The target is a Thoeris protein ThsB TIR-like domain-containing protein, possibly just one domain of it: MTNETKNIYISYNHTDKYFKDKLNKIIGEKYKITSSPQEYSIKNNINRYFEQLENNSEDIVIVLIGTDTYKSKNVDWEIEYGLSHDSCIIGLCLPTNDDYRKKTVNPSKLPIKLVNNLYSGYASYFDWTDNIEDLEEYIDISYNQKMNKHAIMF

The starting binder is a nanobody of 123 residues: DVQLVESGGGLVQPGGSLRLSCAASGFTLSRYTNGWFRQAPGKEREFIGAIRIIGDIKFYAVSEWGRFTISRDNSKNTLYLQMNSLRPEDTAVYYCAAGKSNIVFPPEAYDYWGQGTLVTVSS

The site centres on a target strand running from S124 to D127. Around it lie a loop spanning K103 to P107 and the helical residues L118, Y119, Y138, I141 and Q145. The binder's CDR2 meets the strand and the loop, its framework adds packing on the loop, and its CDR3 reaches the helices. Both chains are numbered sequentially, without an antibody scheme. All structures and binding outcomes here are computed, and none has been tested experimentally.

Under the G55Q variant, interaction with the target is predicted to be strongly favoured over the start. Glycine at this CDR2 position offers only a backbone hydrogen bond to target K103. Glutamine keeps that bond, lies against target F126, D127 and Y138, and hydrogen bonds to the D127 backbone. The added reach plausibly explains the gain in this background, and the mutation is carried forward.

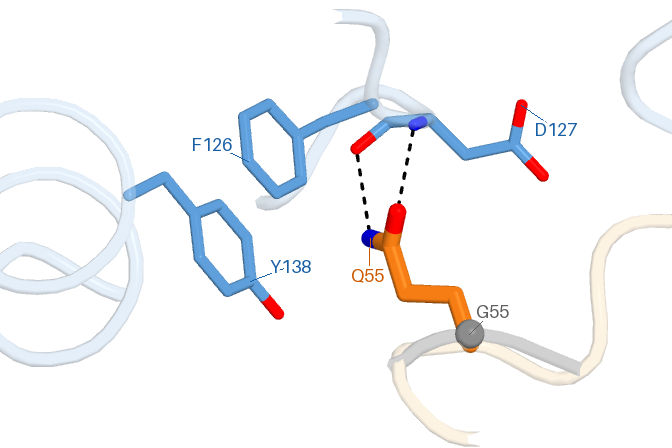
G55Q beside target F126, D127 and Y138, with the old side chain in gray, the new one in orange and target residues in blue. Only one of the repeated predictions is pictured each time, with dashes for its possible hydrogen bonds; the text goes by what most predictions agree on, which may be fewer bonds.

In the I54N and N102S variant, predicted recognition is far poorer than in the best design so far. In CDR2, I54 rests on target F126 and Y138, whereas asparagine only grazes F126. In CDR3, N102 hydrogen bonds to target S124 and Q145 and contacts F126 and I141, while serine scarcely reaches I141 and Q145. Either loss could be responsible, and neither mutation is kept.

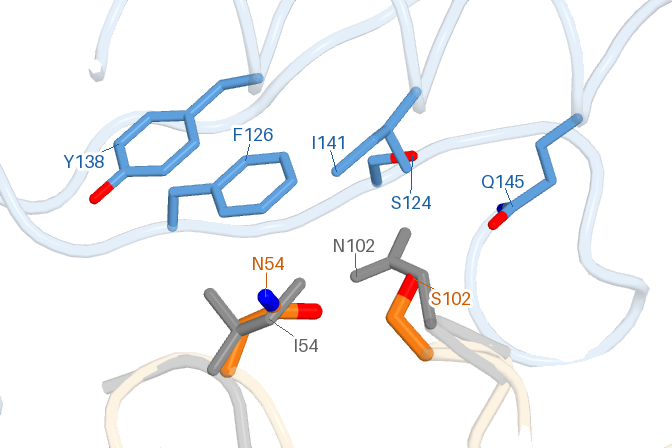
N102S and I54N with target S124, F126, Y138, I141 and Q145.

With Q55T and D56W, both in CDR2, modelled engagement fades sharply. Before the change, Q55 bridges target K103, the strand and Y138, while D56 merely brushes K103. The variant cannot be placed reliably on the target, so there are no new contacts to interpret. Both mutations are dropped.

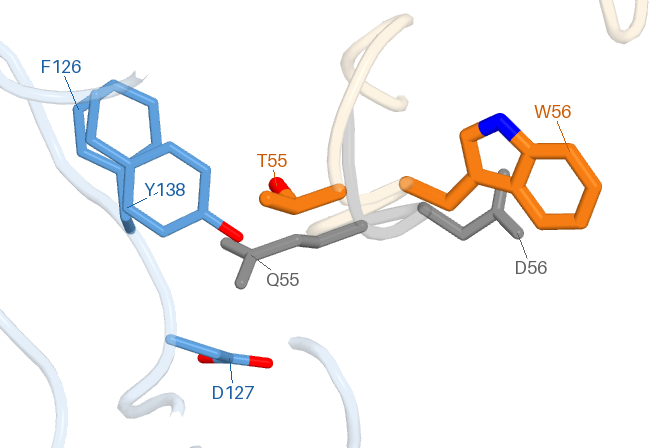
Q55T and D56W with target F126, D127 and Y138.

By the model's reckoning, the D56W and F105Y variant is a weaker binder than the best design so far. Tryptophan, like aspartate, hardly meets target K103, and the CDR3 tyrosine covers target L118 and Y119 as phenylalanine does. Framework Y60 loses a backbone hydrogen bond to target Y119. Extra bulk or the new hydroxyl might shift the fit, but the contacts do not say which, and the pair is set aside.

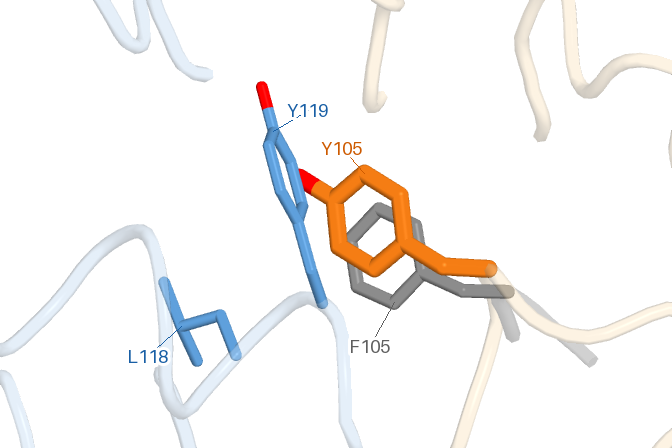
F105Y with target L118 and Y119.

Carrying N102D and P107V in CDR3, the binder is expected to attach far less firmly. Aspartate gives up the hydrogen bonds to target S124 and Q145 and retains only a faint touch on F126. It resembles asparagine in shape, but is charged and has no side-chain hydrogen bond donor, which may matter here. Binder position 107 makes no lasting contact either way, though removing a proline could alter the loop. Neither mutation is retained.

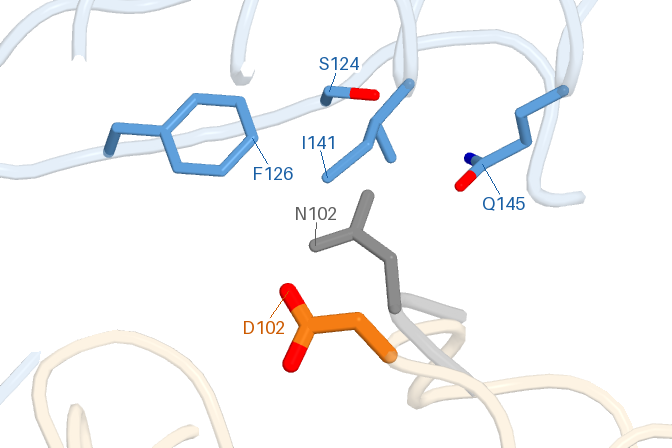
N102D with target S124, F126, I141 and Q145.

Under the Q55I variant, interaction is predicted to be strongly disfavoured. No dependable bound arrangement emerges to compare with glutamine's contacts on target F126, D127 and Y138. Isoleucine and the earlier threonine both branch at the beta carbon, which restricts the backbone, so this part of CDR2 may tolerate such branching poorly. Q55 stays.

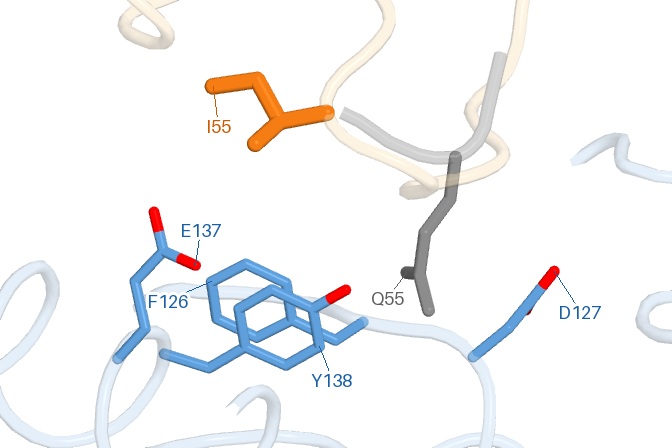
Q55I laid onto the earlier design's pose, with target F126, D127, E137 and Y138.

In the T33S and A109E variant, computed recognition improves over the best design so far. Neither position 33 in CDR1 nor position 109 in CDR3 touches the target consistently, before or after, so the contacts do not explain the gain. An effect on loop shape or overall charge is possible. Both mutations are carried forward alongside G55Q.

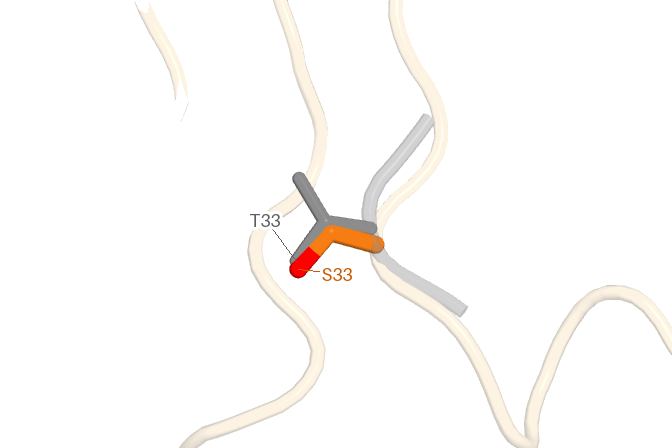
T33S, with no target residue near enough to be drawn.

With I53R and P106L, predicted engagement intensifies. Position 53 in CDR2 has no stable target contact as either residue. In CDR3, leucine lightly touches target Y119, S120 and K149, where proline has no steady partner. Framework F47 also settles against target Y119, and the previously introduced E109 forms a salt bridge with target K149. Replacing proline may let CDR3 rearrange, although this variant cannot separate the two mutations. Both join the best design so far.

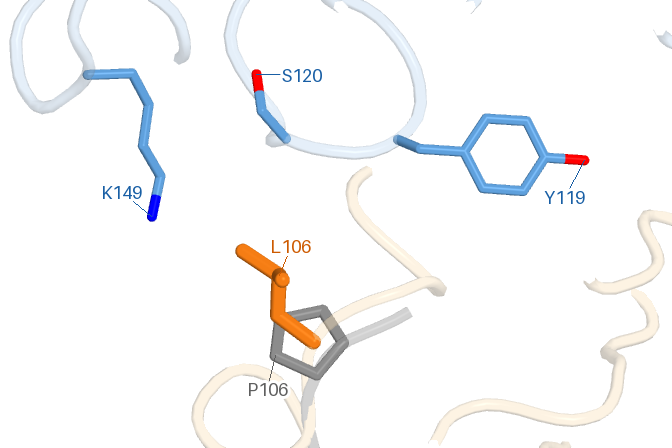
P106L with target Y119, S120 and K149.

By the model's reckoning, the I54Y and I57E variant is a far weaker binder. Within CDR2, tyrosine at 54 keeps target F126 but trades Y138 for I141. I57 lies across target Y125, F126 and D127, whereas glutamate loses that packing and brings a negative charge close to D127. Repulsion and lost hydrophobic contact are plausible causes, though the tyrosine may contribute. The pair is discarded.

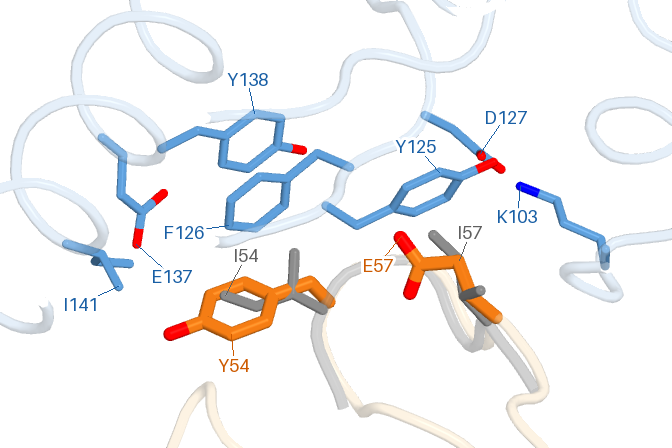
I57E and I54Y with target residues including Y125, F126, D127, Y138 and I141.

Carrying K58L, the binder is expected to attach about as firmly as the best design so far. This CDR2 residue pairs its backbone with those of target K103 and V105 and leans on T104. Leucine preserves all of this and adds a backbone hydrogen bond to T104, while binder I57 gains contact with T104 and Y60 and W65 lose it. The main chain seems to matter more here than the lysine's charge. K58 remains.

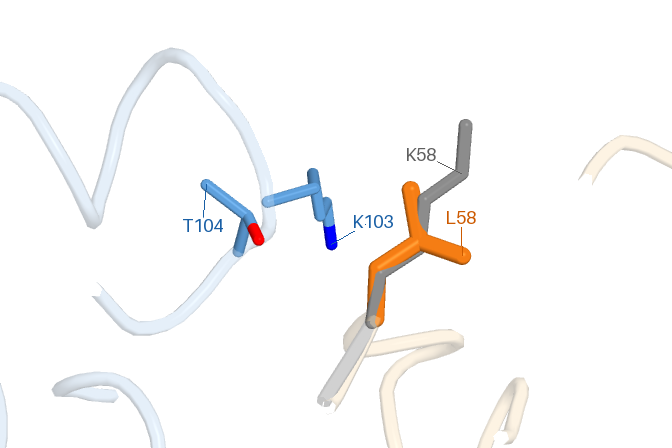
K58L with target K103 and T104.

Under the D56R variant, interaction is predicted to be essentially unaffected. Aspartate and arginine each only skim target K103. If the aspartate's attraction to that lysine were important, reversing the charge should be costly, so the result suggests that it contributes little. The mutation is not adopted.

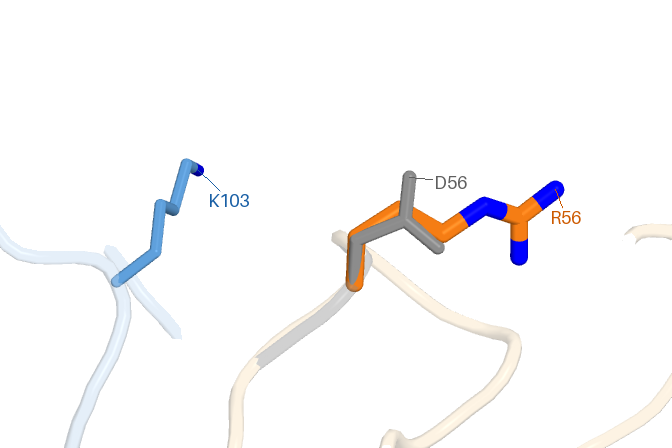
D56R with target K103.

In the Q55D variant, modelled recognition is poorer than in the best design so far. Glutamine at this stage both contacts and hydrogen bonds to target D127 and Y138. Aspartate keeps only the backbone bond to target K103, and binder I54, I57 and N102 each lose some packing on target Y138 or F126. A negative charge near target D127 may unsettle the whole patch. Q55 is kept.

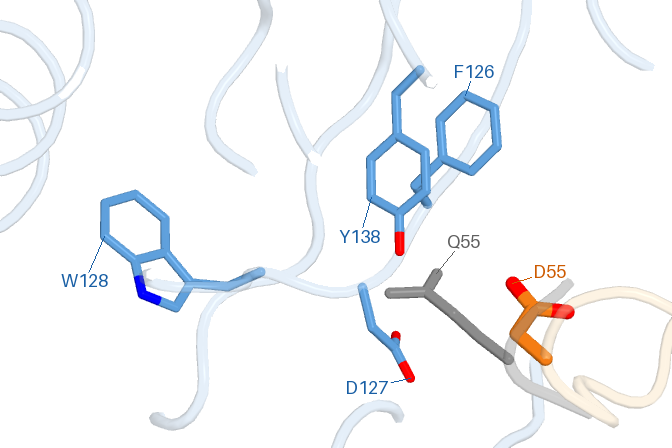
Q55D with target F126, D127, W128 and Y138.

With N102P and L106P in CDR3, engagement is predicted to fade. Proline at 102 still meets target I141, but loses F126 and the hydrogen bonds to S124 and Q145. Restoring proline at 106 removes leucine's light contacts, and framework F47 parts from target Y119. Lost polar bonds and a stiffer loop could both play a part, and neither mutation goes forward.

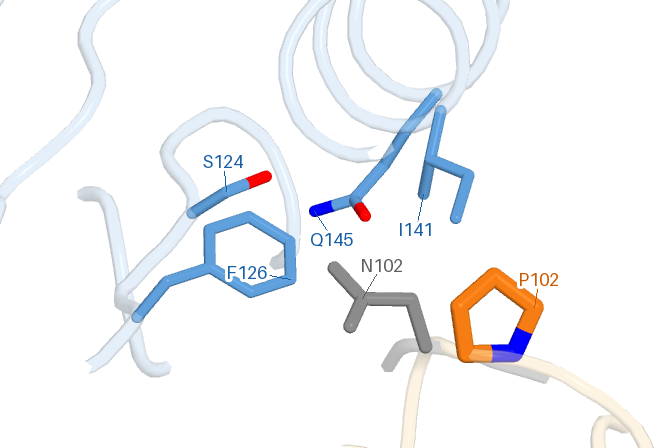
N102P with target S124, F126, I141 and Q145.

By the model's reckoning, the I57Y and N102I variant binds much more weakly. Tyrosine at 57 leaves target F126, spreads onto K103, T104 and V105, and hydrogen bonds to D127. Meanwhile binder K58 loses its backbone pairing with target V105, and binder F59 loses target Y125, suggesting that the larger ring displaces its neighbours. Isoleucine at 102 preserves packing but cannot make asparagine's side-chain hydrogen bonds. New contacts need not make up for those they replace, and both mutations are dropped.

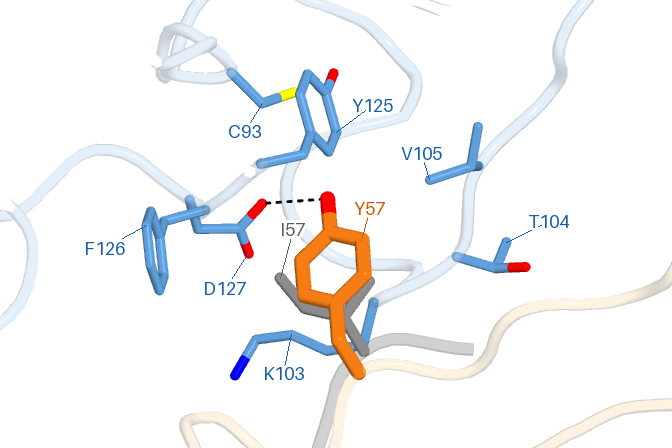
I57Y with target residues including K103, T104, V105, Y125, F126 and D127.

Carrying Q55G, the binder is expected to attach with roughly equal firmness. Glycine keeps the backbone bond to target K103 and surrenders the contacts with D127 and Y138. Given the large predicted gain from G55Q earlier, the contacts do not explain why reversing it costs so little. The mutations adopted since may make glutamine dispensable, since a residue's value can depend on its background. The best design so far retains Q55.

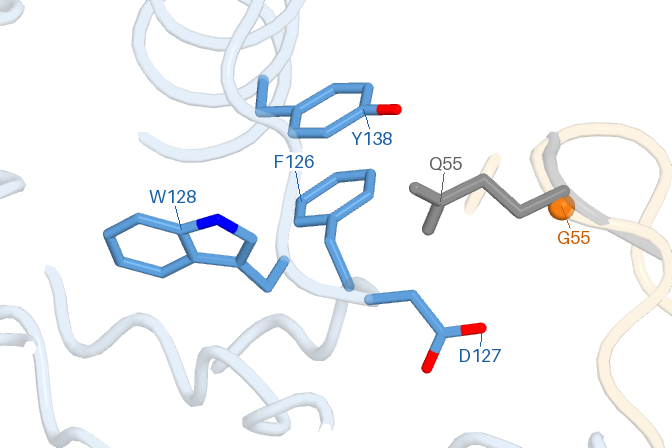
Q55G with target F126, D127, W128 and Y138.

Under the I103V variant, the computed interaction is about unchanged. Both side chains at this CDR3 position sit against target G121 and Q145, so isoleucine's extra carbon appears unnecessary for that fit. I103 stays in place.

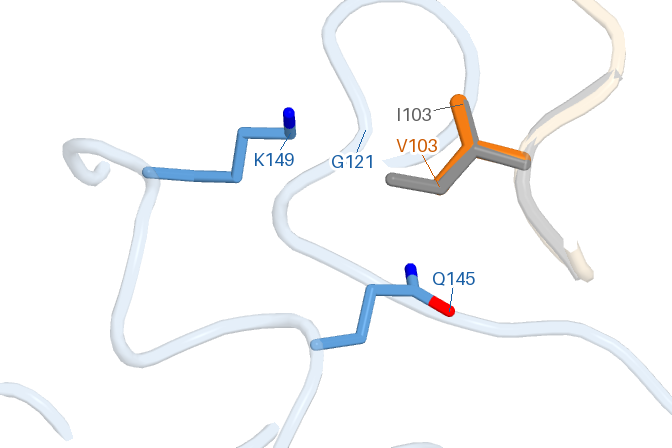
I103V with target G121, Q145 and K149.

In the D56G and P107V variant, predicted recognition roughly equals that of the best design so far. Position 56 remains in marginal contact with target K103, and binder position 107 still has no steady partner. Tolerance of P107V here points to N102D as the likelier cause of the earlier loss when those two were paired, although the background differs. Neither mutation is taken up.

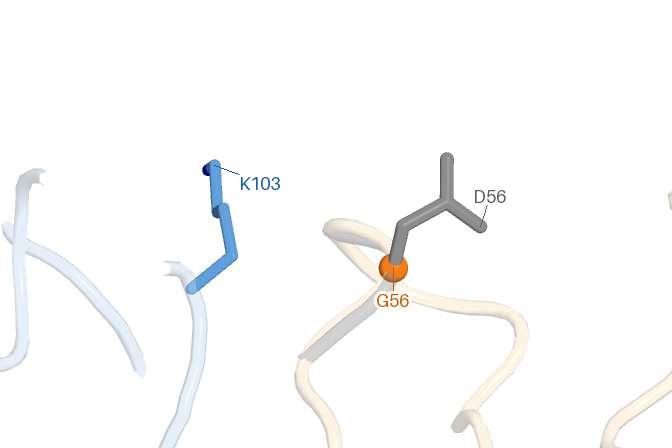
D56G with target K103.

The best design overall carries T33S, I53R, G55Q, P106L and A109E. Its interface is modelled with confidence, and it is predicted to bind far better than the start.

Its sequence is: DVQLVESGGGLVQPGGSLRLSCAASGFTLSRYSNGWFRQAPGKEREFIGAIRRIQDIKFYAVSEWGRFTISRDNSKNTLYLQMNSLRPEDTAVYYCAAGKSNIVFLPEEYDYWGQGTLVTVSS

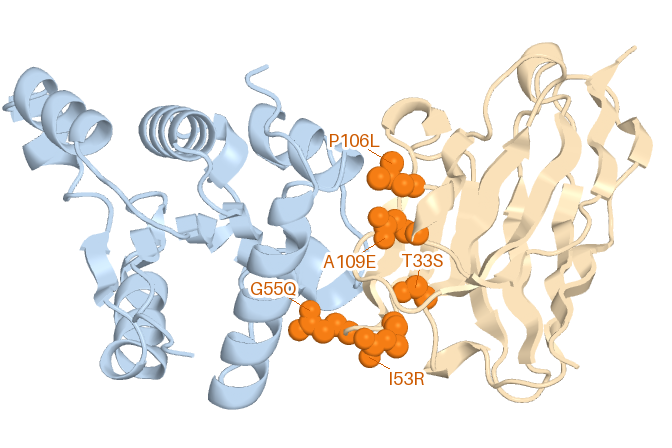
The whole final complex, with the target in pale blue, the binder in pale orange and the side chains that differ from the start as orange spheres.

The predictions favour a binder whose CDR2 covers the target's Y125, F126 and Y138 with compact hydrophobic side chains, here I54 and I57, while R52 and the backbone at 58 hydrogen bond to the target's main chain. Position 55 does best with glutamine, though glycine serves about as well in the final background. In CDR3, the preference is for asparagine at 102, whose neutral amide bonds to target S124 and Q145. Every variant replacing binder I54, I57 or N102 fares worse, but each carries a second mutation, so those preferences are inferred.

Around this core, the favoured design has isoleucine or valine at 103, F105 against target L118 and Y119, and framework F47, Y60, V62 and W65 across target Y119 and the loop. Binder L106 and an acidic E109 near target K149 also accompany predicted gains, each in a pair of mutations. Binder positions 56 and 107 and the side chain at 58 allow some variation. The predictions argue against beta-branched residues at 55, acidic residues at 55 or 57 near target D127, a bulky ring at 57, and changes that remove the hydrogen bonds at 102.